# Substitutions in a minibinder against a bacterial DUF2007 domain-containing protein

The target is a bacterial DUF2007 domain-containing protein.

Target sequence: MNKKIKELNSDIEALRIREILESNNIPHIIRSFHDSSYDGIFQNQLGWGVLEADEKDVAEILELLKDL

Starting minibinder: MEEEREEDARDQRIIEALKEILDYLFSKFEAIQEEFRRIAEEVGDPEVTRIAERYLRPRLRPALRLHRRLLRLLRRRRERRRRREEEERRRRQ

The predicted pose of the binder on its target:
């Protein structure tokens, strides 16, 4: 079951997190709200995007992200 | 014992330096990216956005490689600490 773990403030932050999770072989989804599907209507209500992953990995991900 | 402590101290110095450098580099990339977005909005031509992306991507790549090096050092430090904690636990039993 995928869970929202963190709101992301920029694509640079997303790239750093992707590197962390990929280097530790953790499956994840980074979803951006700046594509054409979200333009205008949802941009003011949401940040740049979100990090999602399987519930079983949430604790490990949070521990790894402490080093940011 | 002395050799392992020296390795940890050296690794820690490198980790601290890499964190400082990478935090600086990524903050600068974010600032540059924000400026490109501001200019693209002012000009109103999607070609400006494509130019910005083509400019930023190859320059960001070396910083990401350096980030991977930091991650390998952090993983190594974590493994050494876990091993020491296991050895200490066994000695107490």

Every structure and outcome here is a model's prediction, plausible but never checked by measurement.

## Round 1: M1→D

Is any binding penalty predicted from M1→D? None, and no bonus either. The binder's first residue lies in a loop and has no lasting contact with the target as methionine or as aspartate. Binder E53 comes near the like-charged target D11, at no apparent cost. The starting design stays.

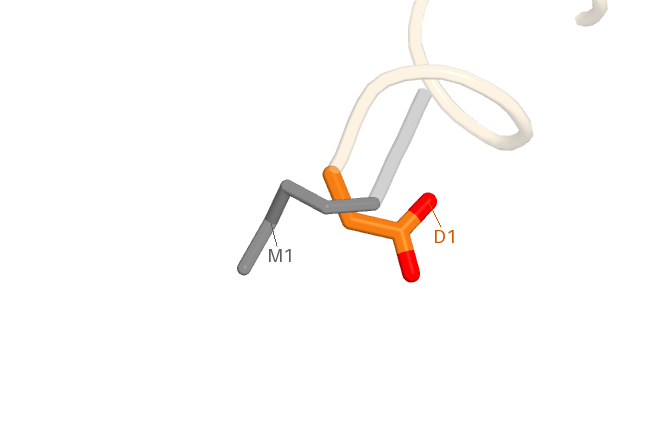
M1→D, with the old side chain gray and the new one orange; target residues, blue in these close-ups, are too distant to be drawn here. Here and below, any dashes link polar atoms that lie close in one sampled model; the text counts only contacts that most of the models share.

## Round 2: R78→V

Is the R78→V variant predicted to improve on the best design so far? No, it is a step backward. R78, in the binder's second helix, only grazes target N24 and L64, yet with valine the model cannot place the binder reliably. Such light contact hardly explains the loss, though arginine's reach or its greater preference for a helix may matter. R78 stays.

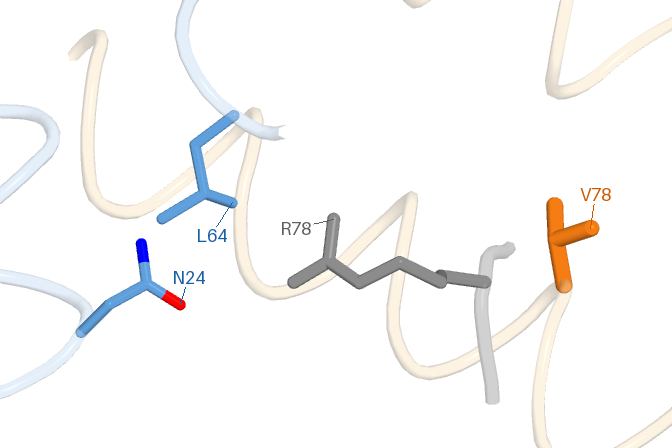
R78→V laid onto the earlier design's pose, with target N24 and L64.

## Round 3: R37→H

Where does R37→H stand in predicted binding? Level with the best design so far. Neither side chain at this position in the binder's first helix keeps a hold on the target. The pose shifts and binder E30 settles against target S10, but there is no net benefit, and the substitution is not kept.

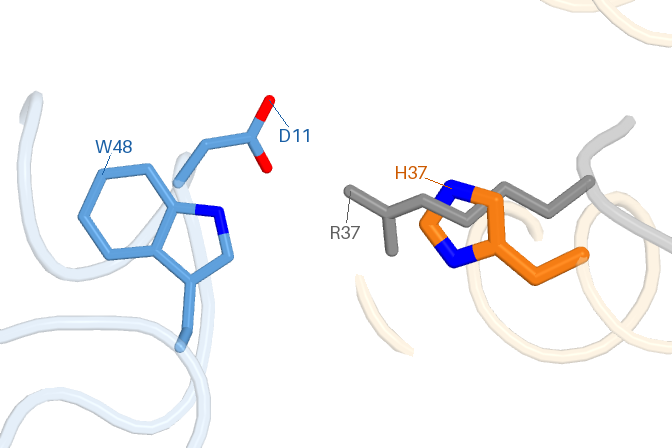
R37→H, with target D11 and W48.

## Round 4: L74→V

If we introduce L74→V, does predicted binding go down? No, it holds steady. L74, in the binder's second helix, just brushes target D67, and the shorter valine has no regular partner. In this pose there seems to be little contact to lose. Leucine stays.

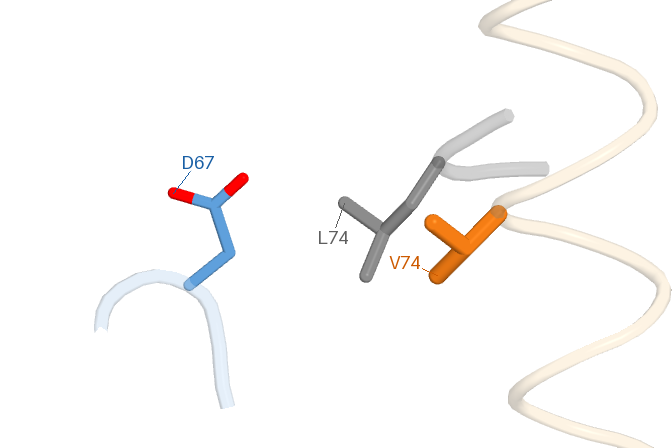
L74→V, with target D67.

## Round 5: L64→F

Suppose we swap in L64→F. Would the model call that an upgrade? Yes, an upgrade. Leucine at this position in the binder's second helix scarcely reaches target L15 and E19. In a shifted pose, phenylalanine rests against target L15, R16 and E19.

Why might a ring suit charged neighbors? Arginine and glutamate have hydrocarbon stems below their charged tips. Together with L15, these probably offer a surface that the broader side chain covers better. F64 is carried forward.

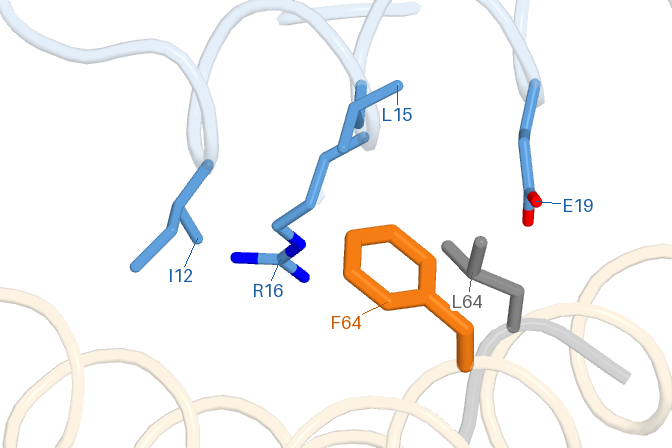
L64→F, with target I12, L15, R16 and E19.

## Round 6: H67→N

Is it true that H67→N would leave predicted binding unaffected? No, it would drop sharply. H67, in the binder's second helix, lies against target R16 and I20, and with asparagine the model finds no convincing arrangement for the complex. Asparagine can still form hydrogen bonds, but it is smaller and has no ring, so it probably cannot cover the same surface. H67 stays.

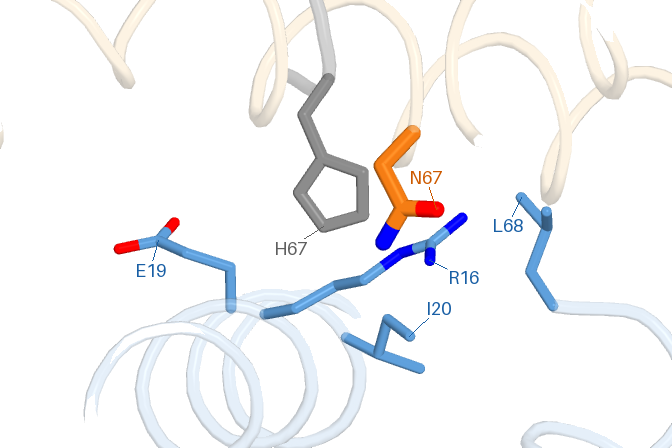
H67→N, with target R16, E19, I20 and L68.

## Round 7: L71→A

Does L71→A carry a predicted binding penalty? None; it brings a large bonus. L71, in the binder's second helix, contacts target E19, I20 and S23. Alanine keeps E19 and I20 and gives up S23.

The pose shifts as well. Binder H67 gains a hydrogen bond to the backbone of target R16, binder L74 meets target I20, and binder K19 trades a hydrogen bond to the backbone of target D67 for contact with target L68. Binder L60 loses target I12, and binder F64 loses target E19. A reasonable inference is that leucine props the helices apart, while a methyl group lets the neighboring residues fit better. A71 is carried forward.

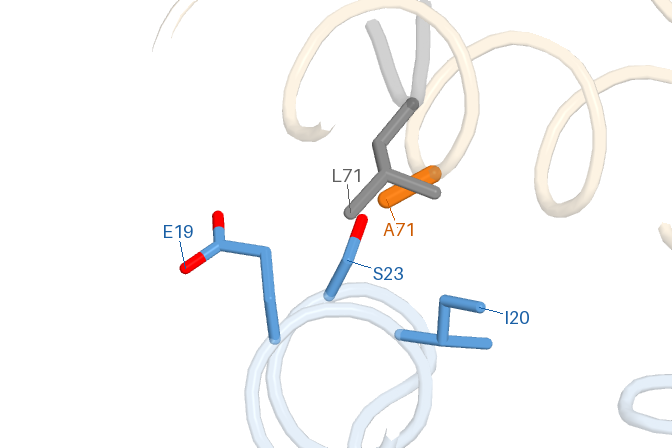
L71→A, with target E19, I20 and S23.

## Round 8: L74→S

Does the model rate L74→S as an improvement? No, as a long step backward. Binder L74 now sits against target I20 and D67, and the serine variant has no dependable pose. A small polar side chain is probably poor cover for isoleucine. Valine was tolerated here, but it is hydrophobic, and it was tried before this position reached I20. Either difference could matter. L74 stays.

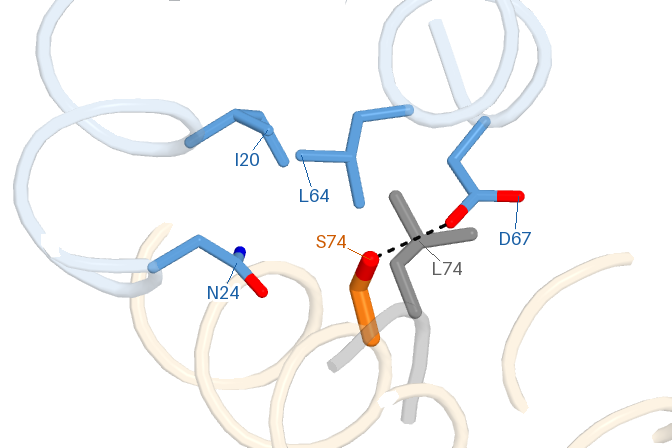
L74→S, with target I20, N24, L64 and D67.

## Round 9: H67→Q

Where does H67→Q fall in predicted binding? Far behind the best design so far. Binder H67 hydrogen-bonds to the backbone of target R16 and lies against R16, E19 and I20. Glutamine still touches R16 and E19 and forms a hydrogen bond with R16, but the backbone bond and the I20 contact disappear. Binder R78 also loses target L64.

Both amides have now fared badly here, which suggests that the site needs the shape of histidine's ring as well as its polarity. H67 is retained.

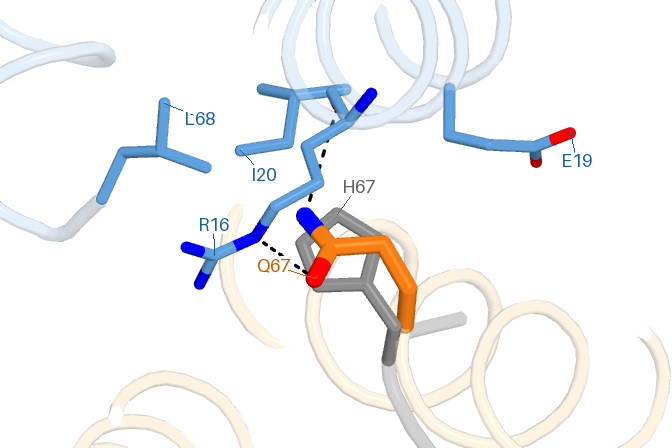
H67→Q, with target R16, E19, I20 and L68.

## Round 10: F26→H

If we make F26→H, is binding expected to go down? Yes, it drops steeply. F26, in the binder's first helix, covers target I12 and R16, and with histidine the binder's placement becomes uncertain. Histidine is also a ring, but a smaller and more polar one, and it is probably a poor partner for isoleucine and arginine's stem. F26 stays.

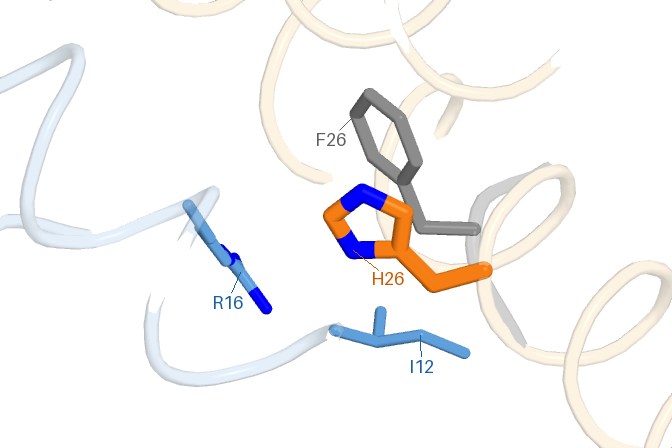
F26→H, with target I12 and R16.

## Round 11: Q33→W

Suppose someone swaps in Q33→W. Is that a predicted upgrade? No, a major downgrade. Q33, in the binder's first helix, hydrogen-bonds to target D11, and the tryptophan variant yields no trustworthy model of the complex. A slim, flexible amide suits an aspartate partner, whereas the bulky indole may lose that bond and crowd the site. Q33 stays.

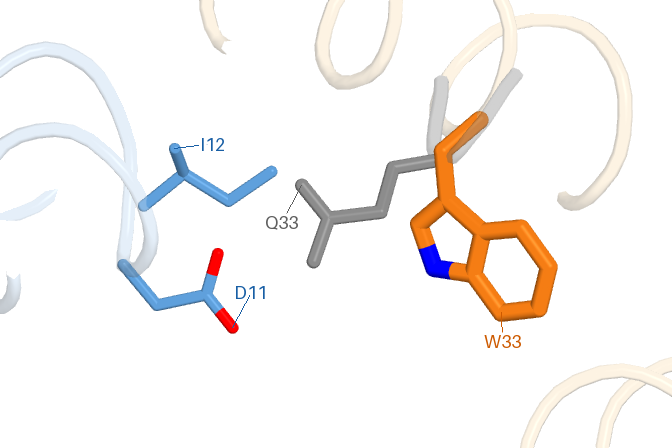
Q33→W laid onto the earlier design's pose, with target D11 and I12.

## Round 12: R75→Y

Would R75→Y leave predicted binding unaffected? Yes, essentially. R75, in the binder's second helix, hydrogen-bonds to the backbone of target S23 and leans on target N24. Tyrosine keeps only the N24 contact, while binder Q33 picks up target N44. The hydrogen bond appears to be dispensable, or else its loss is offset. With nothing gained, R75 stays.

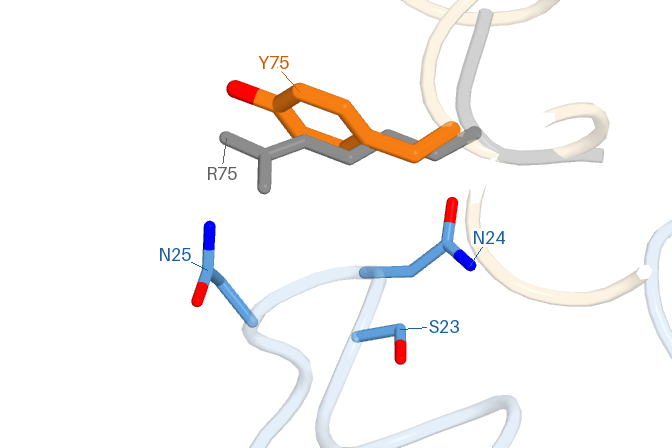
R75→Y, with target S23, N24 and N25.

## Round 13: D23→N

Does the model see a binding penalty from D23→N? None; it sees a bonus. D23, in the binder's first helix, forms a salt bridge with target R16. Asparagine holds R16 through a hydrogen bond, adds another to the backbone of target D67, and touches target L68.

Nearby, binder K19 leaves target D67 and bonds to the backbone of target K66. Binder L60 regains target I12, and binder R77 moves its salt bridge from target D67 to E63.

How can giving up a salt bridge help? Asparagine can donate hydrogen bonds, which a charged aspartate cannot, and it brings no negative charge to the target's acidic C-terminal end. That probably lets it link R16 to this tail. N23 is carried forward.

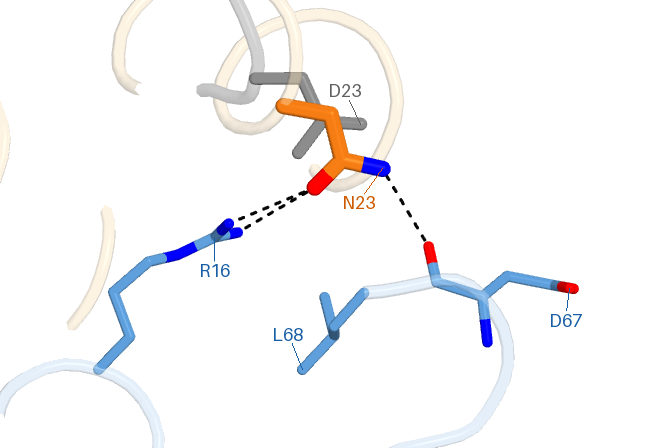
D23→N, with target R16, D67 and L68.

## Round 14: E41→P

Is E41→P predicted to improve on the best design so far? No, the two are roughly equal. Neither residue at this position in the binder's first helix engages the target consistently. Proline tends to disrupt helices, and binder L60 does lose target I12, but the overall result is little changed. E41 stays.

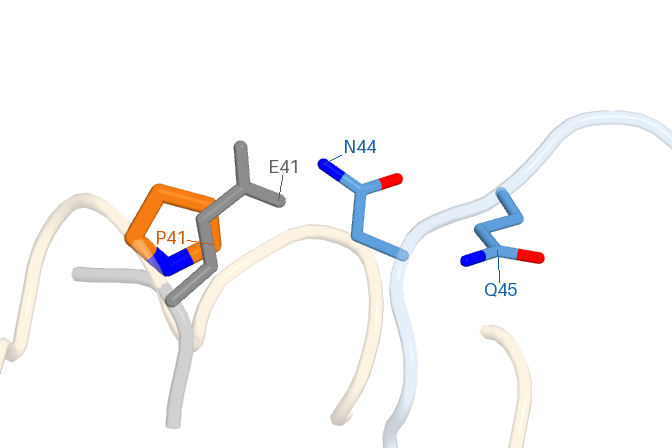
E41→P, with target N44 and Q45.

## Round 15: R77→K

How does R77→K compare in predicted binding? It is level with the best design so far. R77, in the binder's second helix, forms a salt bridge with target E63, which lysine does not maintain despite its matching charge. Elsewhere, binder R37 bonds to the backbone of target F42, binder E53 touches F42, and binder R81 pairs with target E60. These may compensate, or the original bridge may be worth little. R77 stays.

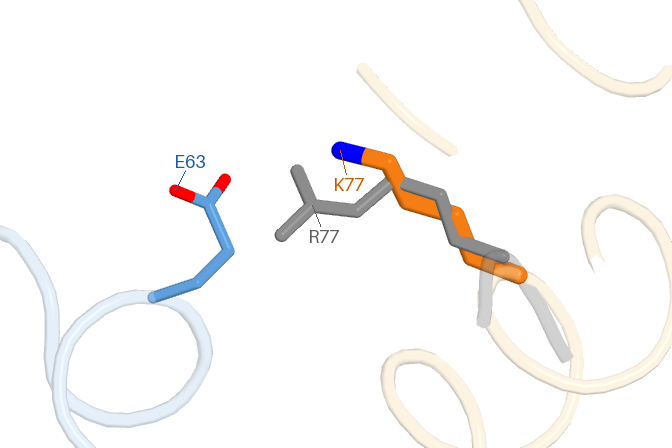
R77→K, with target E63.

## Round 16: A71→L

If we introduce A71→L, does modelled binding go down? Yes, by a wide margin. Leucine at binder position 71 adds target S23 to alanine's contacts with E19 and I20, and binder F64 regains target E19. However, binder H67 loses both E19 and its bond to the backbone of target R16, and binder K19 loses its bond to the backbone of target K66.

This mirrors round 7 and supports the inference that bulk here keeps the neighbors from their best positions. A71 stays.

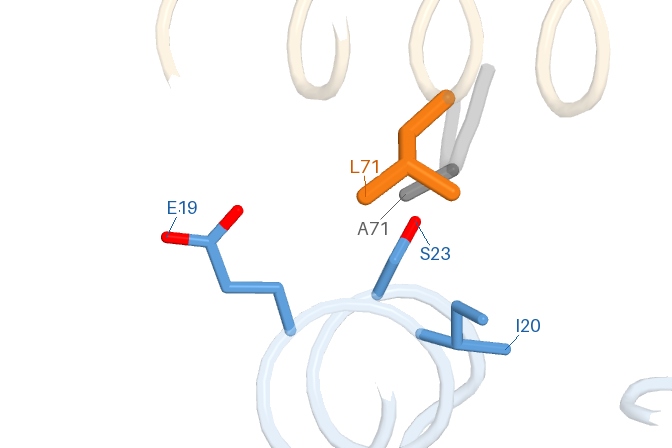
A71→L, with target E19, I20 and S23.

## Round 17: L22→V

Suppose we put in L22→V. Would that upgrade predicted binding? No, it would be a downgrade. Both side chains, in the binder's first helix, only skim target R16, so direct contact does not explain the result. Binder K19 loses target L68, and binder R77 loses its bridge to target E63. Valine branches close to the backbone and is less suited to helices, so it may unsettle the binder's own structure. L22 stays.

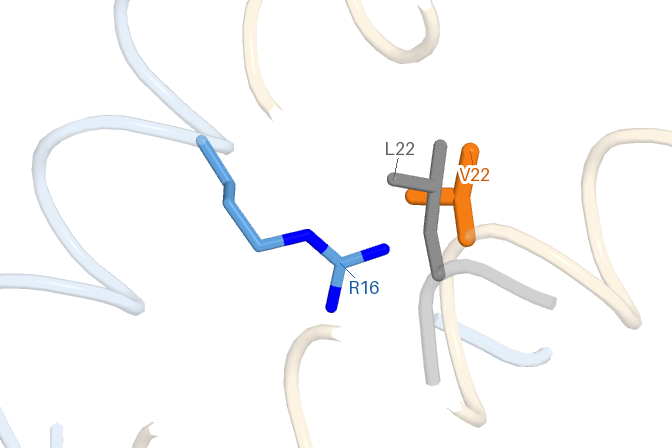
L22→V, with target R16.

## Round 18: R72→Q

Is it true that R72→Q would leave predicted binding as it is? Yes, essentially so. Arginine and glutamine at this position in the binder's second helix each make only glancing contact with target S23, so the charge seems unimportant. Binder E30 comes near the like-charged target E13 without evident harm. R72 stays.

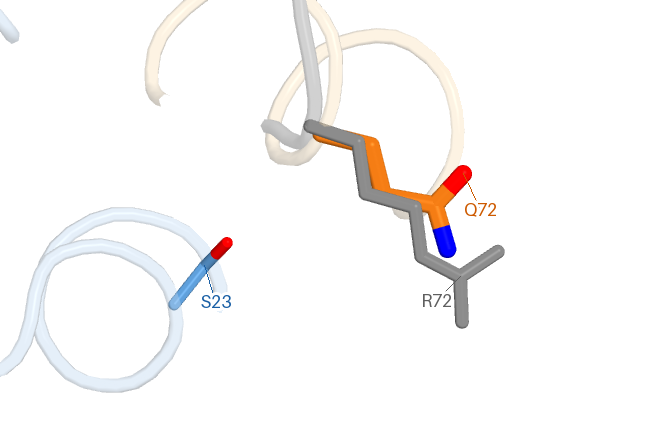
R72→Q, with target S23.

## The design that results

The overall best design carries L64→F, L71→A and D23→N. It is predicted to bind far better than the starting design, and its interface is modelled with confidence.

Final sequence: MEEEREEDARDQRIIEALKEILNYLFSKFEAIQEEFRRIAEEVGDPEVTRIAERYLRPRLRPAFRLHRRLARLLRRRRERRRRREEEERRRRQ

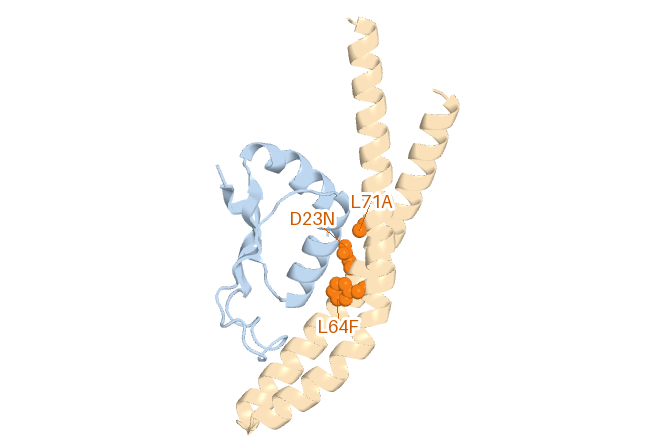
The final complex, with the target pale blue, the binder pale orange and the side chains that differ from the start as orange spheres.

## What does this target want from a binder?

The predictions favor close coverage of the target helix bearing I12, L15, R16, E19 and I20. On the binder, that means phenylalanine at 26 over I12 and R16, phenylalanine at 64 over L15 and R16, and hydrophobic leucine at 74 against I20. It also means histidine at 67, combining ring contact with a backbone hydrogen bond, and a small alanine at 71, which appears to leave its neighbors room to fit.

Around this core, the predictions favor amides: binder N23 links target R16 to the C-terminal tail, and binder Q33 pairs with target D11. Binder R78 is also worth keeping, and in the final model it reaches target N24, I26 and E60. Binder E30 with target S10 and binder R68 with target E19 add polar contacts whose value is untested. The substitutions tried at binder positions 1, 37, 41, 72, 75 and 77 make little predicted difference.

The predictions argue against leucine's bulk at binder position 71, tryptophan at 33, an amide at 67, more polar replacements at 26 or 74, a negative charge at 23, and valine at 22 or 78. They favor side chains that let the whole surface fit, even at the price of an individual contact or salt bridge.